# Editing a nanobody against a bacterial WGR domain-containing protein

An arginine stands on a strand of the target, a bacterial WGR domain-containing protein, sharing the site with two aspartates, a tryptophan and a loop of leucines. The binder is a nanobody, numbered sequentially along its chain. Every structure and binding outcome here is computed, with nothing measured at the bench.

Target sequence: MFDLLTIALEAHSEELNRHRRYEVSVGRDLLGDWVVWVHYGRVGTPLRELRLVSPDLEEARTVVQDRLRRRLSAPKRIGCRYTLRQLNTPNGMQLSEWVSPTMMADLV

Starting nanobody: EVQLVESGGGLVQPGGSLRLSCAASGFSFSSYGMIGWVRRAPGKGEELVARVFTKSGKTSYADSVKGRFTISADISKNTAYLQMNSLRVEDTAVYYCAKESYGLVGGLSDIDYWGQGTLVTVSS

A model of the two together, with the target as the first chain:
Amino acid sequence: MFDLLTIALEAHSEELNRHRRYEVSVGRDLLGDWVVWVHYGRVGTPLRELRLVSPDLEEARTVVQDRLRRRLSAPKRIGCRYTLRQLNTPNGMQLSEWVSPTMMADLV
Amino acid sequence: EVQLVESGGGLVQPGGSLRLSCAASGFSFSSYGMIGWVRRAPGKGEELVARVFTKSGKTSYADSVKGRFTISADISKNTAYLQMNSLRVEDTAVYYCAKESYGLVGGLSDIDYWGQGTLVTVSS
Repeated sequence: MFDLLTIALEAHSEELNRHRRYEVSVGRDLLGDWVVWVHYGRVGTPLRELRLVSPDLEEARTVVQDRLRRRLSAPKRIGCRYTLRQLNTPNGMQLSEWVSPTMMADLV
Repeated sequence: EVQLVESGGGLVQPGGSLRLSCAASGFSFSSYGMIGWVRRAPGKGEELVARVFTKSGKTSYADSVKGRFTISADISKNTAYLQMNSLRVEDTAVYYCAKESYGLVGGLSDIDYWGQGTLVTVSS
């Protein structure tokens, strides 16, 4: 399997019975096109999956950044915030090219 | 029902050219999607050599064929093409047209539909 850049977030509230996971993975496929995978849903259940394939790095970056930015509004939308649970940065990829330092600080 | 029908295979000398066609039915190239060409050489595994994003016309190639092969899509004919130039003996294979809605991060098992294959033989 390919080694993927992975940013995994979880949002938890015992009061609201909310236990959400949001995982974004990025990698290159067999032809070197960008693939963005998003796995999301309630922790402990089968997660939903979205995929985007693009030969365009900037399109892939925009998808990742937009998806993560929407998670920053979680306190207003679902009553708890997402925080970082796992991060994997494979050799040859730089986290800062996919997530700004400011956005990353808001997720920790 | 999605169907993919390849044509254009044959025997050619090294350095020669062939053009493969993949006529598609059961879906439209005007929608988001990808058509690829996969080849299987005798005694070797399967190799995805080219992909076209049918709506945008964007393309991607394996290093083994870059500069020699050109994939394209004709939305009006719902047909993809693989122009193979500067052919080498190692290009000898059965070539399959393949349809996928998503990328092949998990390998060729993610291909939704395959054509029947067309044989390309490069021999002096």

Each candidate edits the working design, the best nanobody so far, and its edits are dropped unless said to carry forward. Both chains have an Arg51.

## K58E, Y102L and L104W

Binder Lys58, in CDR2, rests on target Pro55, while Tyr102 and Leu104 of CDR3 meet target Arg51 and Leu30. What happens with K58E, Y102L and L104W?

Result: The candidate underperforms in silico and cannot be placed reliably on the target. The charge reversal, the lost ring and the added bulk are all possible causes.

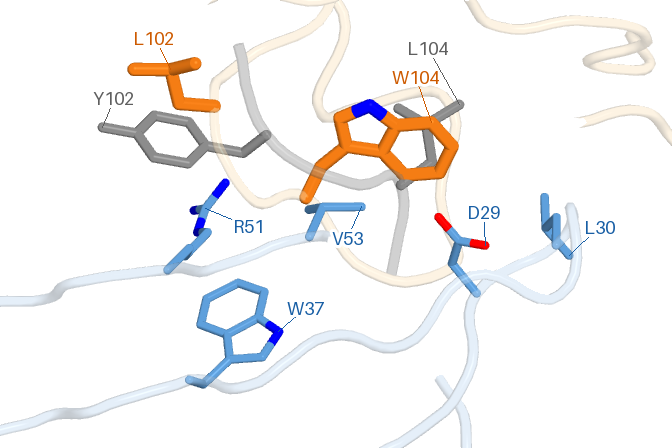
L104W and Y102L, with old side chains gray, new ones orange, and target residues including Leu30 and Arg51 blue. In every panel, a dashed line is a polar contact in that particular model; a bond that most other predictions lack is treated as absent in the text.

## R51I and Y102D

Binder Arg51, in CDR2, forms salt bridges with target Asp29 and Asp33 and leans on Leu31. Binder Tyr102 lies against target Arg51. How do R51I and Y102D fare?

Result: They are predicted to weaken binding greatly, leaving no dependable pose. Isoleucine cannot pair with aspartates, a plausible cause, though Y102D may contribute.

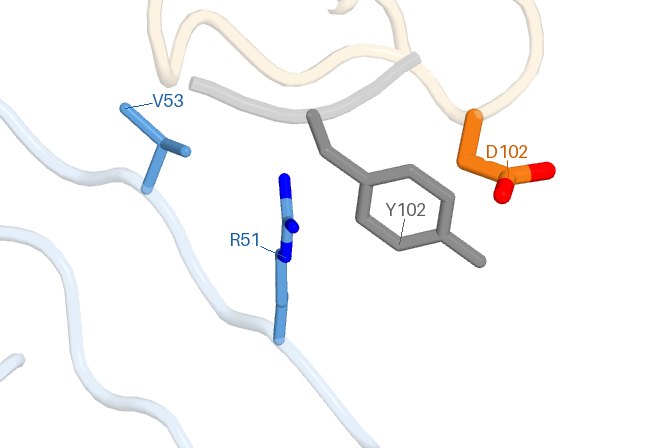
Y102D, overlaid on the earlier pose, near target Arg51 and Val53.

## F53H and V105Q

Phe53 in CDR2 covers target Asp33, Val53, Ser54 and Pro55, and Val105 in CDR3 sits against target Val35 and Trp37. What do F53H and V105Q do?

Result: This candidate is far inferior by the score, and its placement is uncertain. Both edits bring polar groups to largely nonpolar contacts, where shedding water is probably costly.

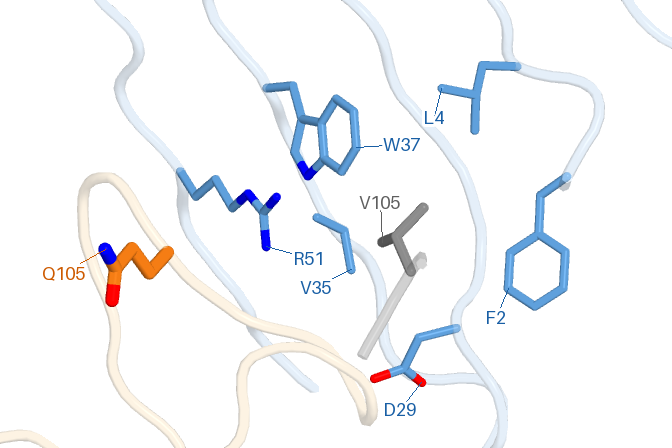
V105Q on the earlier pose, near target Val35 and Trp37.

## F53S, V105F and D110Q

Binder Phe53 covers target Val53 through Pro55, binder Val105 meets target Val35 and Trp37, and Asp110 in CDR3 pairs with target Arg51. What follows F53S, V105F and D110Q?

Result: The trio is predicted to be very harmful, and no convincing complex emerges. Serine may leave a gap and phenylalanine may crowd its neighbors, while the lost charge cannot be judged separately.

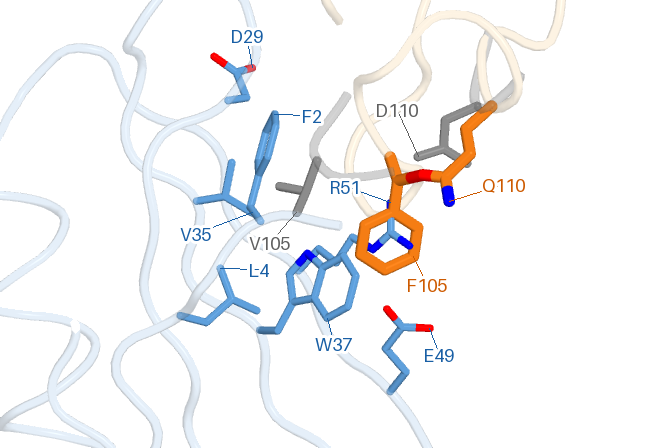
V105F and D110Q on the earlier pose, with target Trp37 and Arg51.

## R51Y and G107Y

Binder Arg51 bridges target Asp29 and Asp33, whereas Gly107 in CDR3 only grazes target Leu30. What if both become tyrosine?

Result: Binding is predicted to weaken, with no settled pose. Tyrosine can donate a hydrogen bond but lacks the charge these aspartates seem to favor. The ring at 107 could also interfere.

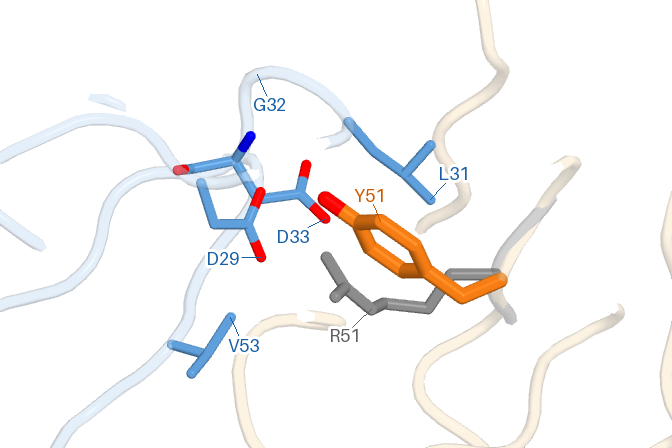
R51Y on the earlier pose, beside target Asp29, Leu31 and Asp33.

## S31R and G33P

Neither Ser31 nor Gly33, in CDR1, touches the target consistently. How does the nanobody respond to S31R and G33P?

Result: The pair is predicted to be harmless but brings no gain, so the working design stands. The new residues make no lasting contact either, which probably explains the tolerance.

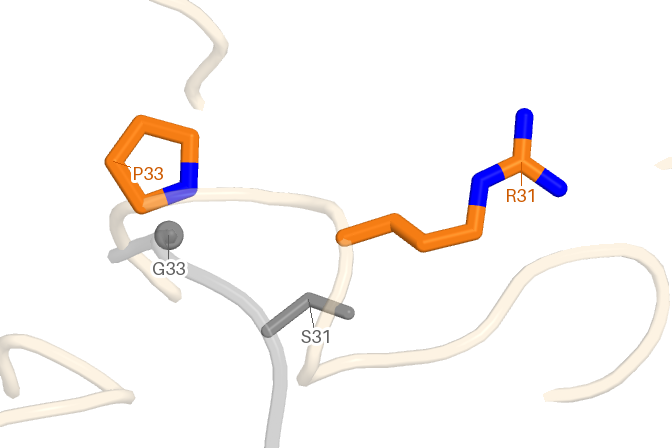
S31R and G33P, with no target residue close enough to draw.

## A50S and F53Y

Framework Ala50 brushes target Leu31, and binder Phe53 lies across target Asp33, Val53, Ser54 and Pro55. What comes of adding a hydroxyl to each through A50S and F53Y?

Result: The candidate outperforms the working design in silico, and both edits carry forward. Binder Tyr53 hydrogen-bonds to target Asp33 while keeping the ring's other contacts, and binder Val105 gains contact with target Phe2. Since binder Ser50 still only brushes the leucine, the new hydrogen bond is the likelier explanation, although neither edit is tested alone.

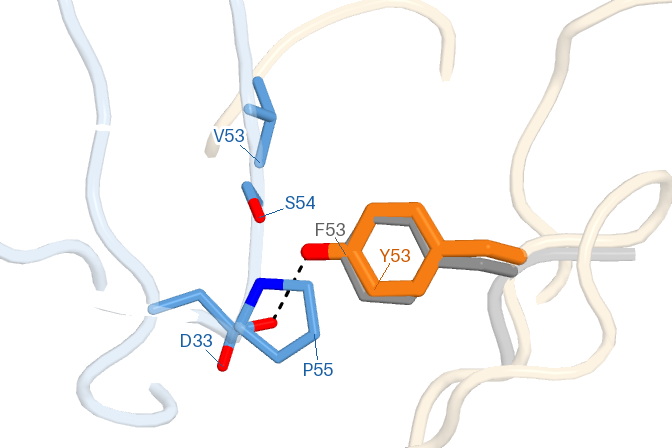
F53Y among target Asp33, Val53, Ser54 and Pro55.

## K58F and Y102D

Binder Lys58 now forms salt bridges with target Asp56 and Glu59 besides touching Pro55. Binder Tyr102 still meets target Arg51. How do K58F and Y102D compare?

Result: They underperform badly in silico, giving no trustworthy pose. Removing a positive charge and adding a negative one may suit this acid-rich site poorly, despite its arginine.

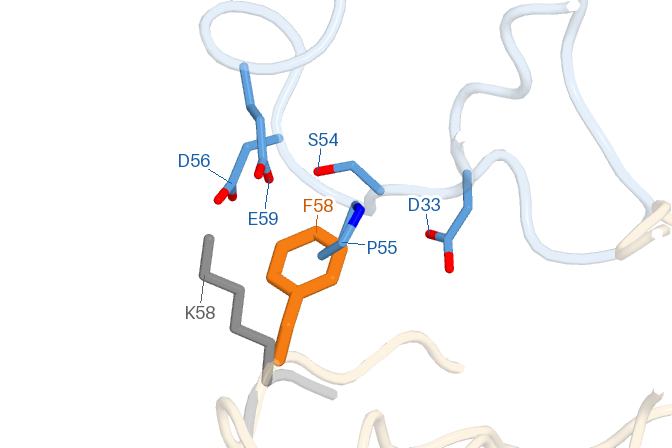
K58F on the earlier pose, near target Pro55, Asp56 and Glu59.

## R51K and T59W

Binder Arg51 pairs with target Asp29 and Asp33, while Thr59 in CDR2 has no regular partner. What is the effect of R51K with T59W?

Result: Predicted binding is much weaker, and the pose is unresolved. Lysine keeps the charge but lacks arginine's broad, forked tip, which may be needed to span both aspartates. The large tryptophan could also be responsible.

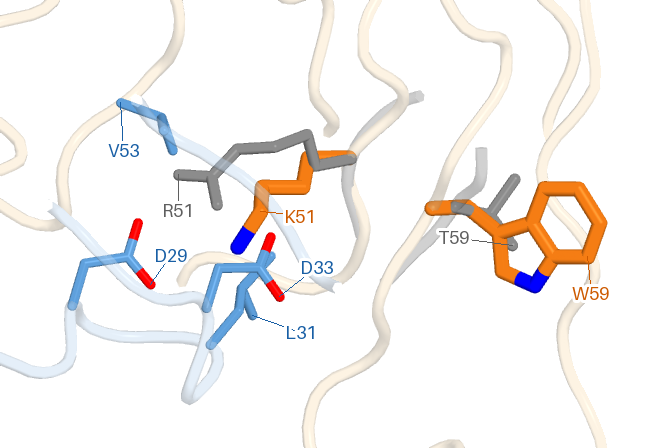
R51K and T59W on the earlier pose, with target Asp29 and Asp33.

## R51F and G107L

Besides its salt bridges, binder Arg51 contacts target Leu31, and binder Gly107 skims target Leu30. What happens when R51F and G107L offer these leucines nonpolar partners?

Result: By the score, the candidate is far inferior, with no reliable placement. Any nonpolar gain apparently fails to offset the lost salt bridges, or leucine hinders the CDR3 loop.

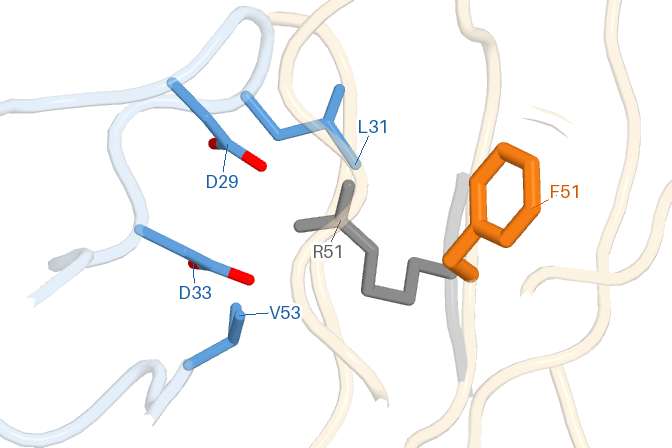
R51F on the earlier pose, beside target Asp29, Leu31 and Asp33.

## K58Y and V105L

Binder Lys58 reaches target Pro55, Asp56 and Glu59, and binder Val105 nestles among target Phe2, Asp29, Val35 and Trp37. Where do K58Y and V105L lead?

Result: Together they are predicted to be very harmful, and the binding geometry is uncertain. Tyrosine gives up the salt bridges, and leucine, branching farther from the backbone than valine, may fit poorly.

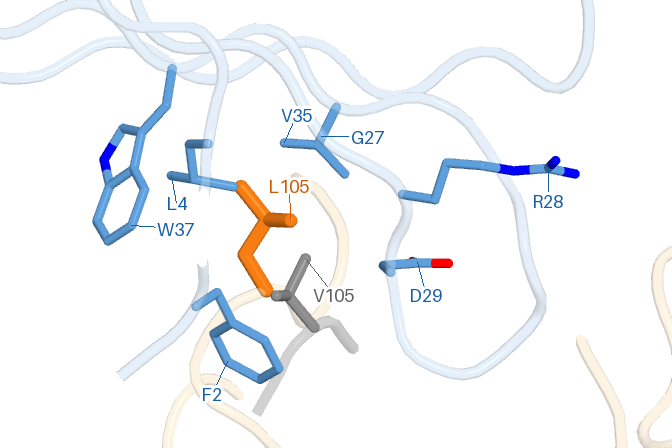
V105L with target Phe2, Asp29, Val35 and Trp37.

## Y53V and K58W

Binder Tyr53 hydrogen-bonds to target Asp33 and shares target Pro55 with binder Lys58. What does the model make of Y53V and K58W?

Result: It predicts greatly weakened binding and finds no firm pose. Valine has neither tyrosine's reach nor its hydroxyl, and tryptophan is uncharged, so two neighboring CDR2 contacts probably suffer together.

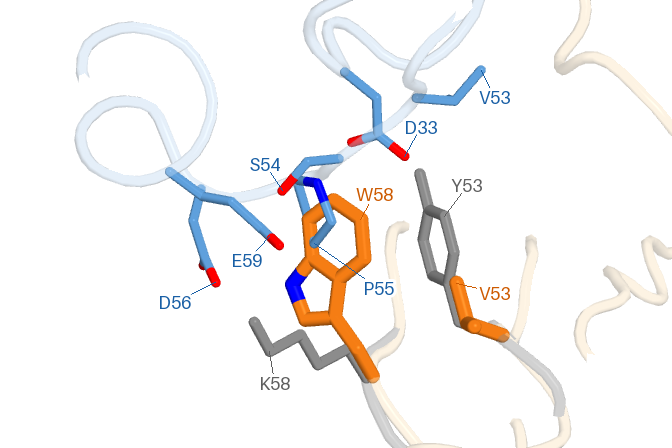
K58W and Y53V on the earlier pose, near target Asp33, Pro55 and Glu59.

## Y53R, Y102R and G103H

Binder Tyr53 covers target Val53 through Pro55, and binder Tyr102 meets target Arg51. Gly103 in CDR3 lightly touches target Asp29, Val35, Arg51 and Val53. How do Y53R, Y102R and G103H perform?

Result: The candidate underperforms severely in silico and lacks a credible pose. An arginine at 102 could repel the target's arginine, histidine may not fit where glycine does, and two aromatic rings are gone.

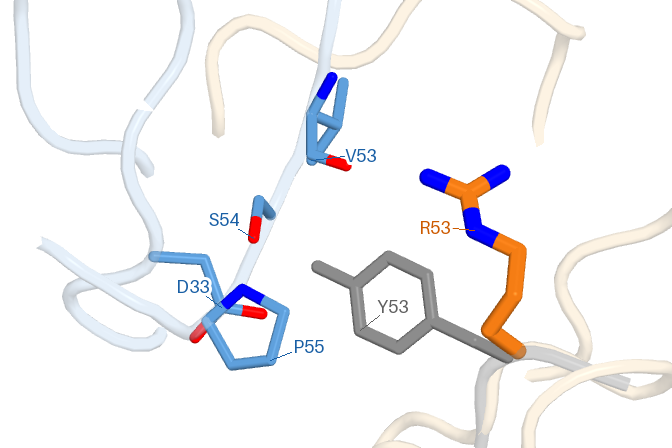
Y53R on the earlier pose, beside target Asp33, Val53 and Pro55.

## Y102D and V105Y

Binder Tyr102 leans on target Arg51, and binder Val105 occupies the patch around target Val35 and Trp37. What changes with Y102D and V105Y?

Result: The edits are predicted to be harmful. Binder Asp102 only grazes target Arg51 and Val53, forming no salt bridge, and binder Tyr105 retains just target Trp37. Binder Leu104 and Leu108 both lose target Leu30, suggesting that the larger ring displaces CDR3.

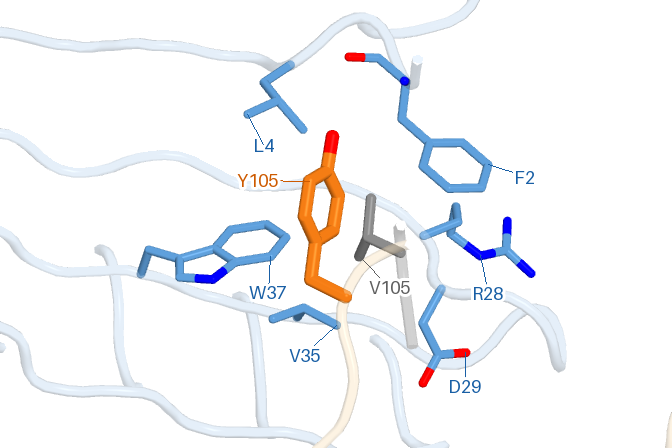
V105Y near target Phe2, Val35 and Trp37.

## K58L, V105W and D110Y

Binder Lys58 pairs with target Asp56 and Glu59, and binder Asp110 with target Arg51, while binder Val105 sits by target Trp37. What about K58L, V105W and D110Y?

Result: This combination is inferior by the score. Binder Leu58 keeps only target Pro55, and binder Tyr110 finds no stable partner. Binder Trp105 adds target Leu4 to valine's contacts, but binder Leu104 and Leu108 lose target Leu30. The combined losses appear to outweigh that gain.

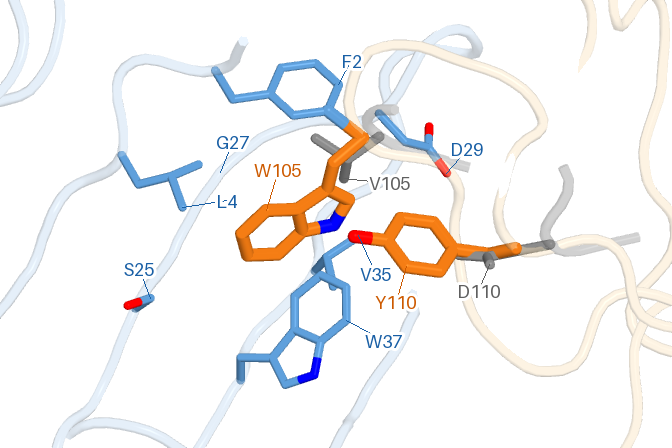
V105W and D110Y with target Phe2, Leu4 and Trp37.

## V105I and G107T

Binder Val105 contacts target Phe2, Asp29, Val35 and Trp37, and binder Gly107 just reaches target Leu30. How do V105I and G107T turn out?

Result: They are predicted to be harmless, with no advantage, and are not kept. Both positions retain their contacts. Isoleucine branches next to the backbone as valine does, which may explain its fit.

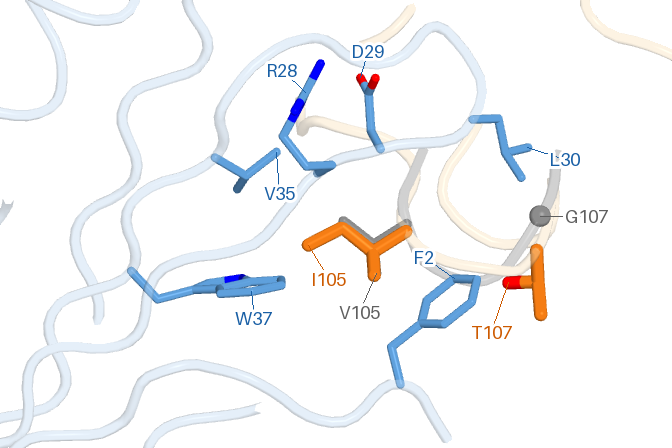
V105I and G107T near target Leu30, Val35 and Trp37.

## M34I and D110G

Met34 in CDR1 rests against target Val53, and binder Asp110 forms a salt bridge with target Arg51. What follows M34I and D110G?

Result: Binding is predicted to strengthen, and both edits carry forward. Each new residue touches its old partner only faintly, and the pose shifts. Binder Tyr102 leaves target Arg51 to hydrogen-bond with target Glu59, binder Tyr53 moves its packing from target Val53 to Asp33, and binder Leu104 loses target Leu30. The two Arg51 residues also draw close despite their like charges. These contacts do not readily explain the gain, though glycine's flexibility may let CDR3 settle differently.

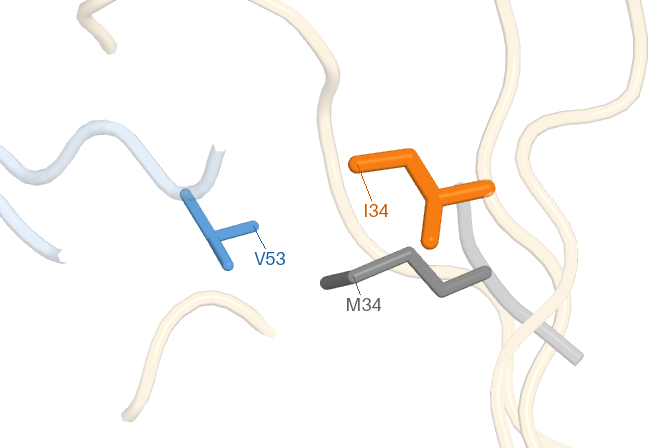
M34I beside target Val53.

## S50F and G106R

Framework Ser50 lightly touches target Leu31, and Gly106 in CDR3 skims target Glu49 and Leu50. What do the larger side chains of S50F and G106R bring?

Result: The candidate underperforms in silico. Binder Phe50 gains no packing, binder Arg106 lands near target Arg48, and binder Leu104 loses a contact with target Val38. Repulsion between the arginines is a likely contributor.

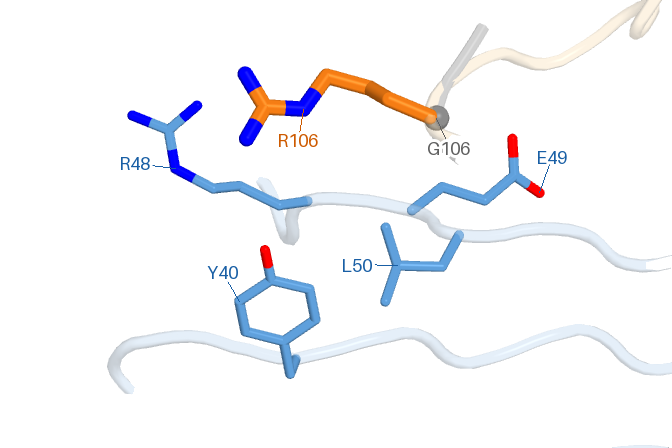
G106R with target Tyr40, Arg48, Glu49 and Leu50.

## G33N, Y102N and S109N

Binder Gly33 has no consistent contact, binder Tyr102 hydrogen-bonds to target Glu59, and the backbone of Ser109 in CDR3 bonds to target Arg51. What if all three become asparagine?

Result: The candidate is superior by the score, and all three edits carry forward. Binder Asn102 hydrogen-bonds to the backbone of target Val53, while binder Asn33 and Asn109 make no lasting contact. Binder Ile34 and Tyr53 close onto target Val53, and the backbone of binder Ser101 bonds to target Arg51, although binder Leu104 loses target Val38, Arg51 and Leu52. A short, neutral amide at 102 may let CDR3 lie closer to the strand, but its share is not isolated.

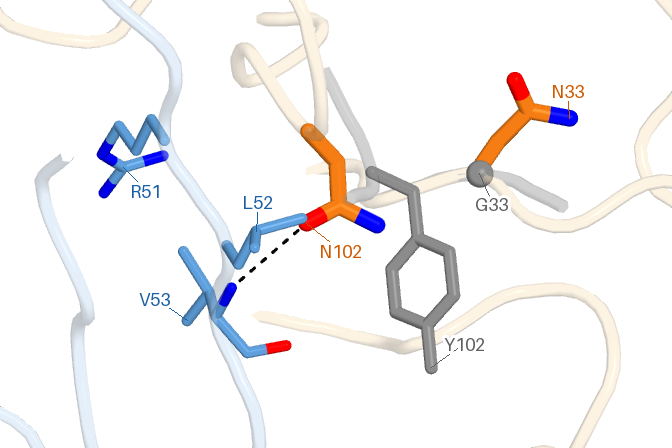
Y102N and G33N near target Arg51, Leu52 and Val53, with the old binder laid onto the new pose.

## G33N, M34I, A50S, F53Y, Y102N, S109N and D110G together

The best design overall carries these seven edits. It far outperforms the starting nanobody in silico, and its interface is predicted with confidence.

Final nanobody: EVQLVESGGGLVQPGGSLRLSCAASGFSFSSYNIIGWVRRAPGKGEELVSRVYTKSGKTSYADSVKGRFTISADISKNTAYLQMNSLRVEDTAVYYCAKESNGLVGGLNGIDYWGQGTLVTVSS

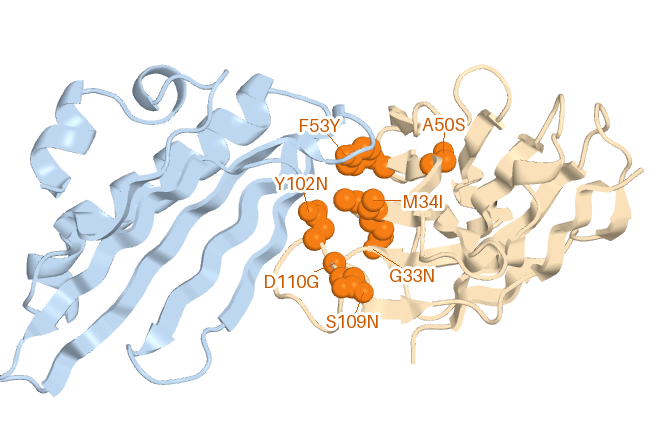
The final complex, with the target pale blue, the binder pale orange and side chains that differ from the start as orange spheres.

## What does this target want from a binder?

The predictions favor a CDR2 built around target Asp33. Binder Arg51 bridges it and target Asp29, while binder Tyr53 and Ser60 add hydrogen bonds. Packing surrounds this polar center: binder Leu48 meets target Leu31, binder Ile34 and Tyr53 cover target Val53, and binder Tyr53 and Lys58 flank target Pro55.

In CDR3, they favor small residues whose backbone can engage target Arg51. Binder Ser101, Gly103 and Gly110 do so, while binder Glu100 supplies a salt bridge and neutral Asn102 bonds to the same strand. Valine suits binder position 105, ending up along target Glu49 through Arg51 with a backbone hydrogen bond, and isoleucine is tolerated in the earlier pose. Next to it, binder Leu104 lies on target Arg48 and Leu50.

The predictions disfavor candidates that replace binder Arg51 or Lys58, lose the six-membered ring at 53, put a charge at 102, place aromatic residues, leucine or glutamine at 105, or bring an arginine near target Arg48. Because every candidate combines edits, these preferences remain inferences about each position.